Side-chain replacements in a minibinder against 5-hydroxyisourate hydrolase

The binder covers a strand near the C-terminus of 5-hydroxyisourate hydrolase, together with the adjoining sheet face and nearby loops bearing aromatic residues. It is a 94-residue minibinder whose third strand pairs with that target strand while its second helix lies over the sheet. All structures and outcomes described here are computed, and none is measured.

Target sequence: MESGSSPLTTHVLDTTSGLPAGGLGLHLSQLTGLGQQWTELKKSHTDMDGRCPGLLKPGQLQPGTYKLSFDTEGYWKKRGQESFYPYIEVVFTITNESQKFHVPLLLSPWSYTTYRGS

Starting binder sequence: SPDEEARRSINRALREAGEPEVRVVSARLEERPNVLIVTLEMEYEGRTDYYVMHAAKGADPNGNQVPASLLLSDRIERIVVSIRFILVSLRRIR

Computed backbone of the complex, before any changes:
Amino acid sequence: MESGSSPLTTHVLDTTSGLPAGGLGLHLSQLTGLGQQWTELKKSHTDMDGRCPGLLKPGQLQPGTYKLSFDTEGYWKKRGQESFYPYIEVVFTITNESQKFHVPLLLSPWSYTTYRGS
Amino acid sequence: SPDEEARRSINRALREAGEPEVRVVSARLEERPNVLIVTLEMEYEGRTDYYVMHAAKGADPNGNQVPASLLLSDRIERIVVSIRFILVSLRRIR
């Protein structure tokens, strides 16, 4: 349960199996300084449900530009599958930190889809 | 325009596939050397959100054959399959 208090969540579906993508490495970064550097905020893996609980704690979200980076090469390699994307980066800007953001990923070896959910 | 043709074709294919509750409000297809990027504005259950798909073009490096050309009909089919997976994700309540 990514509680209703978590301000930023993700969910990864493996579209080749139609099941959650568990054990997918990811990290969250924020653009800091004079907009010159990505600072890593969290490094983790998706759980068996393809989710990453505790990506950010309540109150940790601030306005700014963020990046979710997924180690898709590592995921597919464990499955004996080659893929086109060695990693996937989803960059987004948050202006209203009081809202909750869901940034999911639909993953296949040669394609990915993302969207902003609620 | 190609984008408008894609939008209409996707919506027709969604209705034919039994997904009349989702509607593509706008579509933008961006051709890149190795990737097709598709941005969809889709309405579903009273919400409208943006969805961005990135798909590798042409034959893949693993020897699996993707059609040499991405005919509009082939693109629509792939897009609709992806939309149906989006719906699976949105409907995952249980």

Each round is compared with the current lead, initially the starting design.

In round 1, H54L in the binder's third strand is predicted to impair binding. His54 lies against target Tyr112 and hydrogen-bonds to it through both backbone and side chain. The leucine variant cannot be placed reliably, so its contacts are unknown.

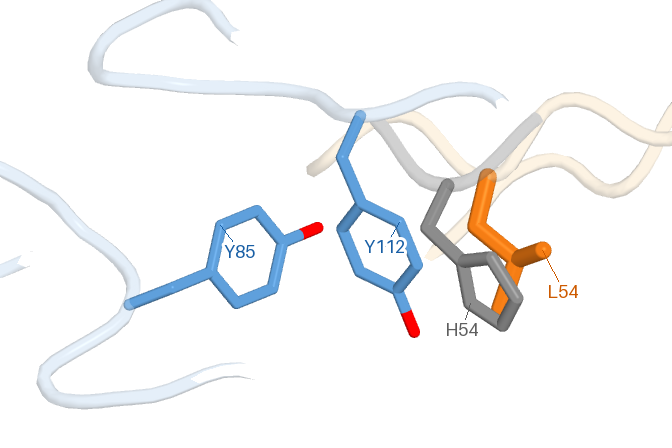
H54L beside target Tyr85 and Tyr112, with the old side chain gray, the new one orange and target residues blue. Throughout, dashed lines are the polar contacts of just the one model drawn; the description keeps to bonds found in a majority of the models.

Round 2, Y51F in the same strand, leaves predicted affinity about the same. Without its hydroxyl, the ring rests on target Thr113 instead of Tyr115, while binder Met42 and Asp49 engage Tyr115, possibly compensating.

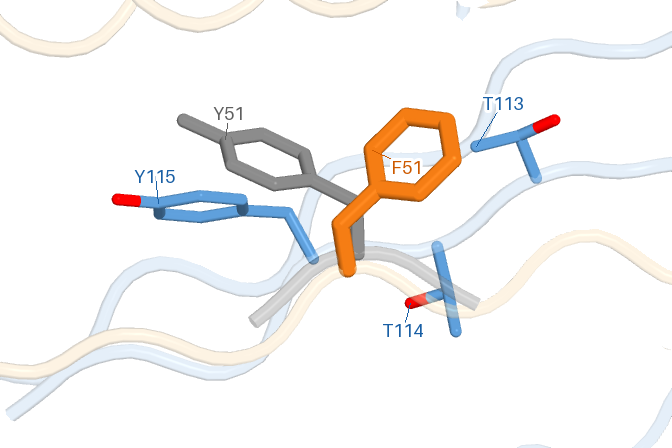
Y51F with target Thr113, Thr114 and Tyr115.

Y51I, in round 3, is computed to be neutral. Isoleucine gives up the ring's contact with target Tyr115 and only grazes Thr113 and Thr114, while binder Phe85 and Ile93 gain contacts. An aromatic ring at position 51 appears dispensable in this background.

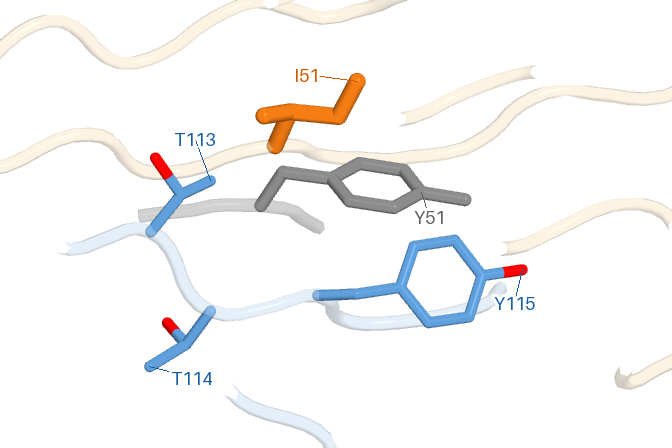
Y51I near target Thr113, Thr114 and Tyr115.

In round 4, V35W in the second strand is predicted to destabilize the complex. Val35 sits against target Phe84, and no dependable arrangement emerges with tryptophan. The indole may be too large for the space beside this loop.

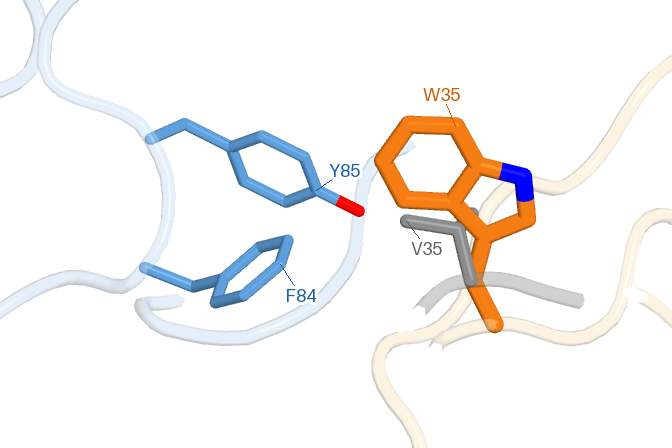
V35W beside target Phe84 and Tyr85.

Round 5 brings R47L in the third strand, with essentially no predicted change in binding. Arginine's hydrogen bond to target Ser118 disappears, and leucine finds no lasting partner. The binder shifts, bringing its Met42 and Asp49 against target Tyr115, which may offset the lost contacts.

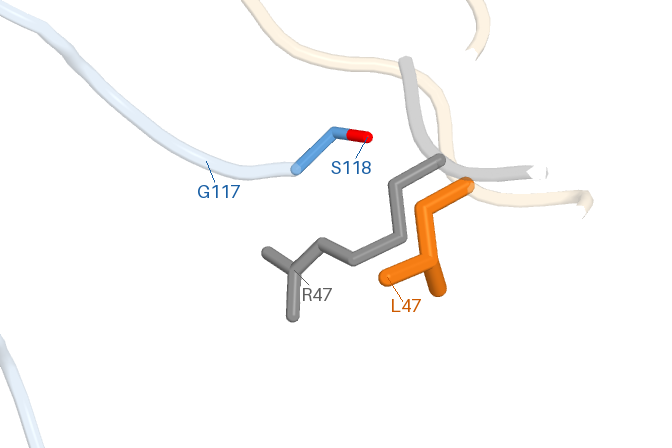
R47L with target Gly117 and Ser118.

Predicted affinity holds level in round 6 with S82A, in the second helix. Neither serine nor alanine touches the target consistently, so removing the hydroxyl probably costs little.

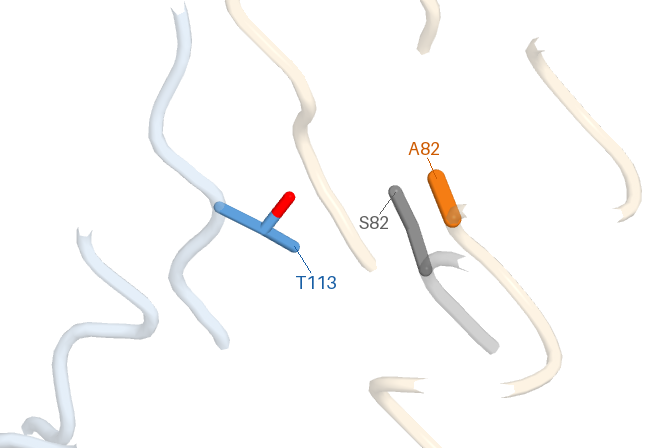
S82A near target Thr113.

In round 7, H54V is computed to make little difference. Valine loses the side-chain hydrogen bond to target Tyr112 but retains backbone pairing and nonpolar contact there, and the binder shifts, adding a backbone bond to target Tyr85. Histidine's polar bond thus seems unnecessary, and its loss alone cannot explain the leucine result.

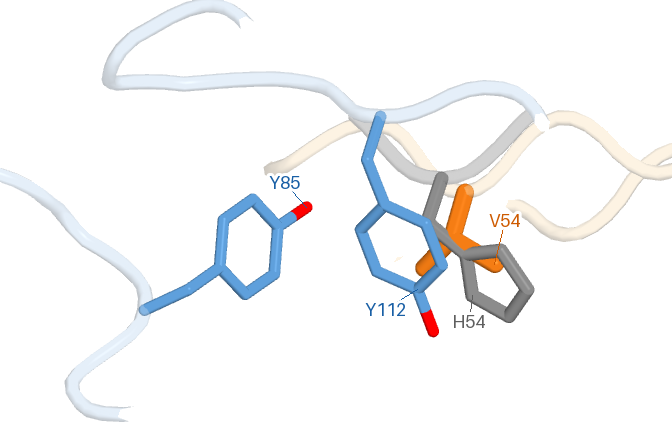
H54V beside target Tyr85 and Tyr112.

Round 8 introduces D49Y in the third strand, for a large predicted gain. Aspartate only brushes target Arg116, whereas tyrosine lies against Gly117, and binder Thr48 now pairs with the backbone of target Ser118. Glycine leaves the backbone exposed, and a flat ring covering it plausibly secures this end of the strand pairing. The gain comes despite lost contacts with target Tyr115, and this variant becomes the current lead.

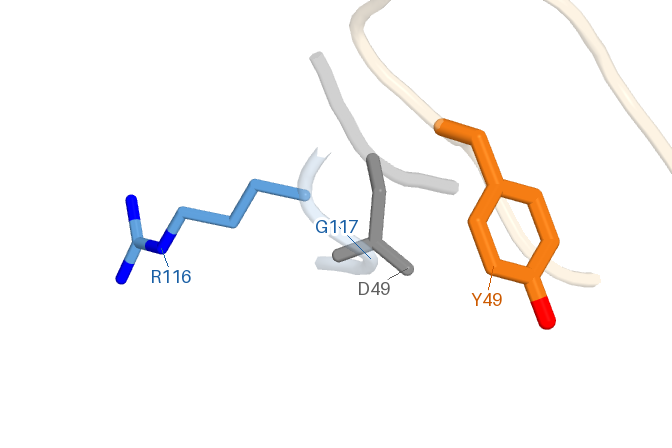
D49Y with target Arg116 and Gly117.

In round 9, A56R at the other end of the third strand is predicted to impair binding severely. Ala56 nestles against target Phe84 and Trp110 and pairs with the Trp110 backbone. The arginine variant has no trustworthy placement, suggesting that a long, charged side chain fits this aromatic niche poorly.

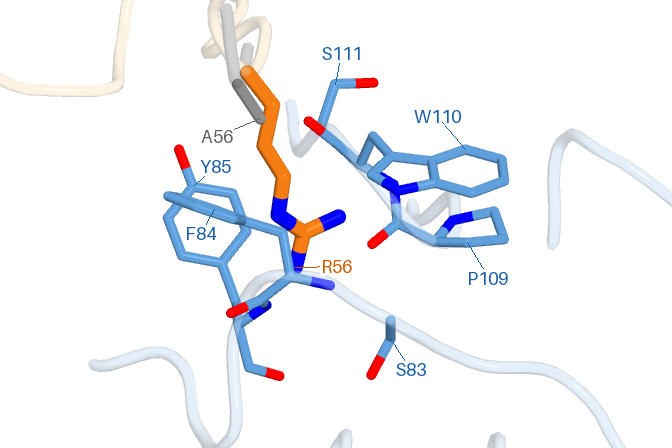
A56R overlaid on the earlier design's pose, among target Ser83, Phe84, Tyr85, Pro109, Trp110 and Ser111.

With A56L in round 10, predicted affinity is much lower. Leucine keeps alanine's contacts with target Phe84 and Trp110, including the backbone bond, so the contacts do not explain the loss. Taken with arginine, it suggests a limit on size, even for a hydrophobic residue.

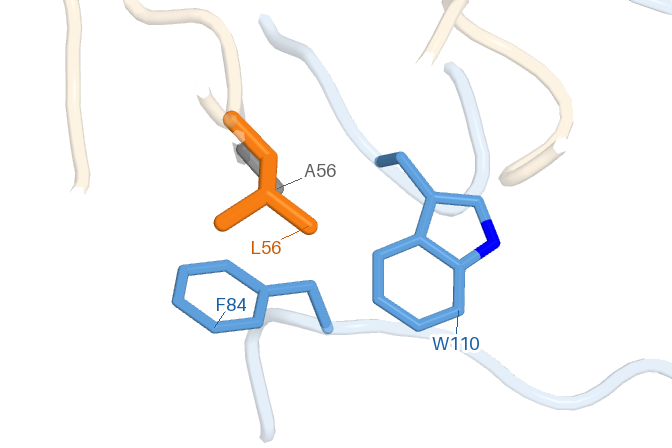
A56L beside target Phe84 and Trp110.

Round 11, H54W, is computed to be unfavorable. Tryptophan preserves the pairing and side-chain contact with target Tyr112 and adds a backbone bond to Tyr85, leaving no evident cause. Since valine is tolerated and leucine is not, shape may matter more here than hydrophobicity.

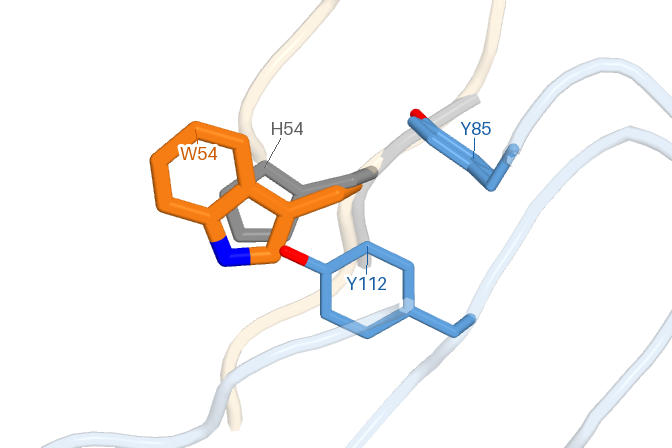
H54W with target Tyr85 and Tyr112.

In round 12, the loop replacement N34L has no appreciable effect on predicted binding. Leucine settles against target Phe84, which asparagine scarcely reaches, but the added contact brings no clear benefit and the replacement is not kept.

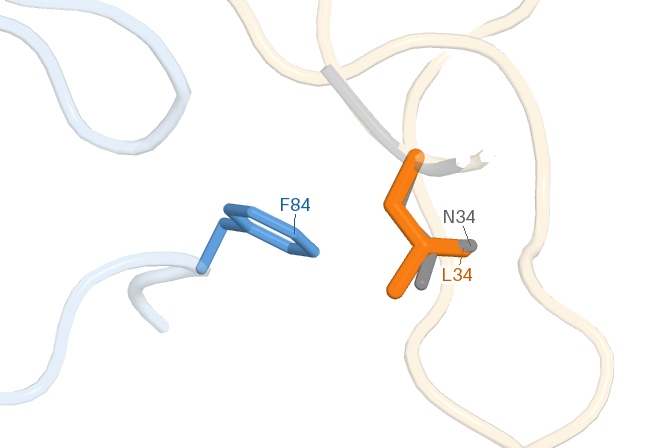
N34L near target Phe84.

S82N, in round 13, is predicted to stabilize the complex. Serine only skims target Leu106, while asparagine rests against it and hydrogen-bonds to Thr113. Its amide apparently spans a gap between helix and sheet that serine and alanine are too short to bridge. The current lead now carries D49Y/S82N.

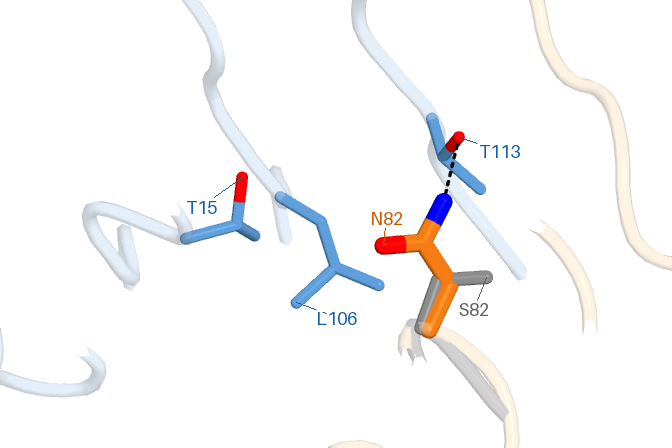
S82N among target Thr15, Leu106 and Thr113.

Round 14 makes the replacement N82W, for a large predicted loss. Asparagine's fit against target Leu106 and Thr113 gives way to a complex that cannot be modelled with confidence. The gap that accommodates an amide is probably too narrow for an indole.

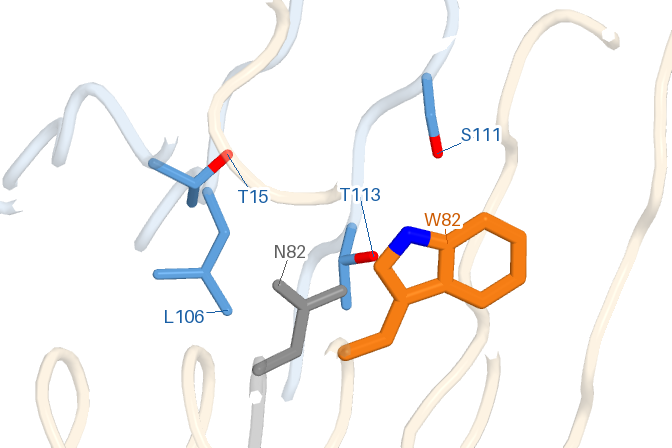
N82W overlaid on the earlier design's pose, with target Thr15, Leu106, Ser111 and Thr113.

In round 15, V52L in the third strand leaves predicted affinity roughly unchanged. Leucine retains valine's backbone pairing with target Thr114 and adds side-chain contact, while binder His54 engages target Tyr85. The position may contribute mainly through its backbone, and the current lead keeps valine.

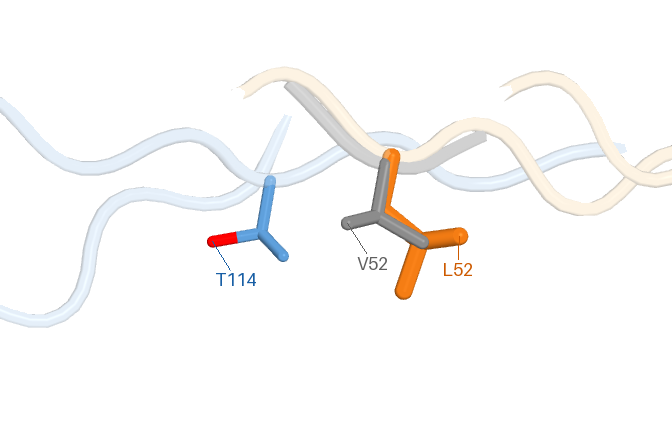
V52L beside target Thr114.

Y49D, in round 16, is predicted to destabilize the complex greatly. The restored aspartate still touches target Gly117 and hydrogen-bonds to Tyr115, but binder Thr48 loses its backbone pairing with target Ser118. This mirrors round 8 and supports the inference that tyrosine holds the strand end in place.

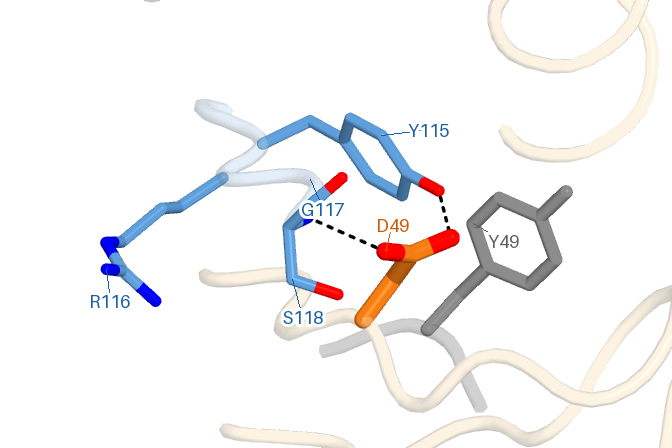
Y49D with target Tyr115, Arg116, Gly117 and Ser118.

In round 17, A55R in the third strand is computed to be strongly unfavorable. Alanine and arginine both make only glancing contact with target Tyr85, Trp110 and Ser111. The contacts offer no explanation, although added bulk or charge beside binder Ala56 could be responsible.

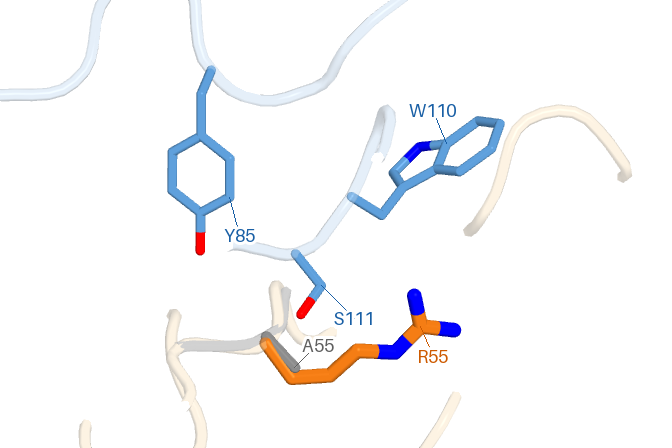
A55R near target Tyr85, Trp110 and Ser111.

Round 18, Y51H, gives far lower predicted affinity. Both rings lie against target Thr113, and binder His54 loses a backbone bond to target Ser111. Because phenylalanine and isoleucine are tolerated, histidine may be too polar here, though those comparisons use the starting design.

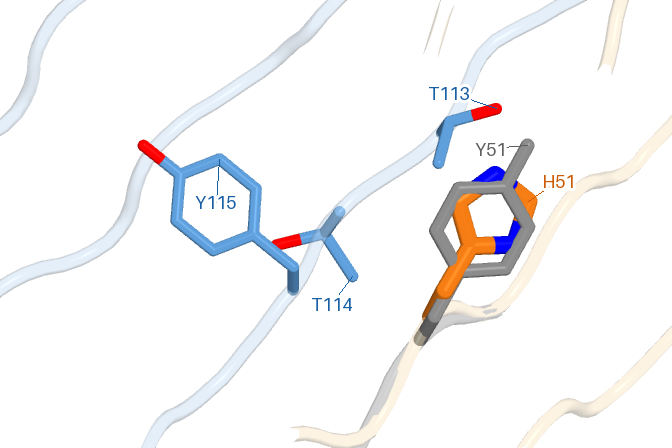
Y51H with target Thr113, Thr114 and Tyr115.

The best design in the series is D49Y/S82N, with a confidently modelled interface and a predicted affinity far higher than that of the starting design.

Final binder sequence: SPDEEARRSINRALREAGEPEVRVVSARLEERPNVLIVTLEMEYEGRTYYYVMHAAKGADPNGNQVPASLLLSDRIERIVVNIRFILVSLRRIR

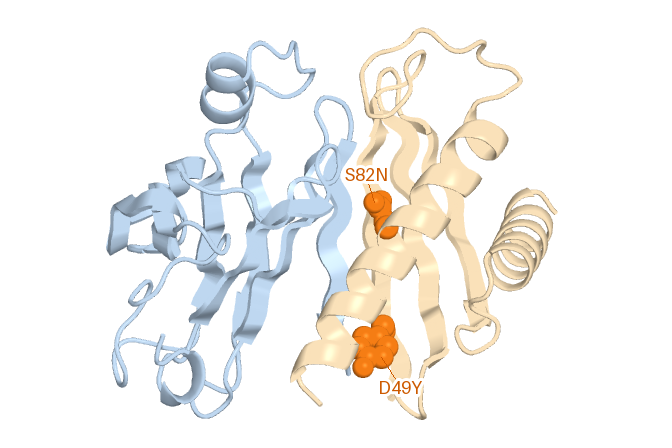
The final complex, with the target pale blue, the binder pale orange and side chains that differ from the start as orange spheres.

The predictions favor a binder that pairs its backbone with the target from Trp110 to Ser118, here through binder Thr48, Tyr50, Val52, His54 and Ala56. At one end they favor tyrosine at binder position 49, covering target Gly117. At the other they favor compact side chains, with binder Val35 against target Phe84 and Ala56 against both Phe84 and Trp110. Between these ends, position 51 appears to need hydrophobic character, and position 54 accepts histidine or valine against target Tyr112. On the helix, a medium-sized polar residue, Asn82, reaches target Thr113, while binder Phe85 and Ile86, neither varied here, cover target Leu13 and Leu106 respectively.

The predictions disfavor tryptophan at binder positions 35, 54 and 82, leucine at 54 and 56, arginine at 55 and 56, aspartate at 49 and histidine at 51. Extra nonpolar contact, as at positions 34 and 52, does not by itself bring a predicted gain.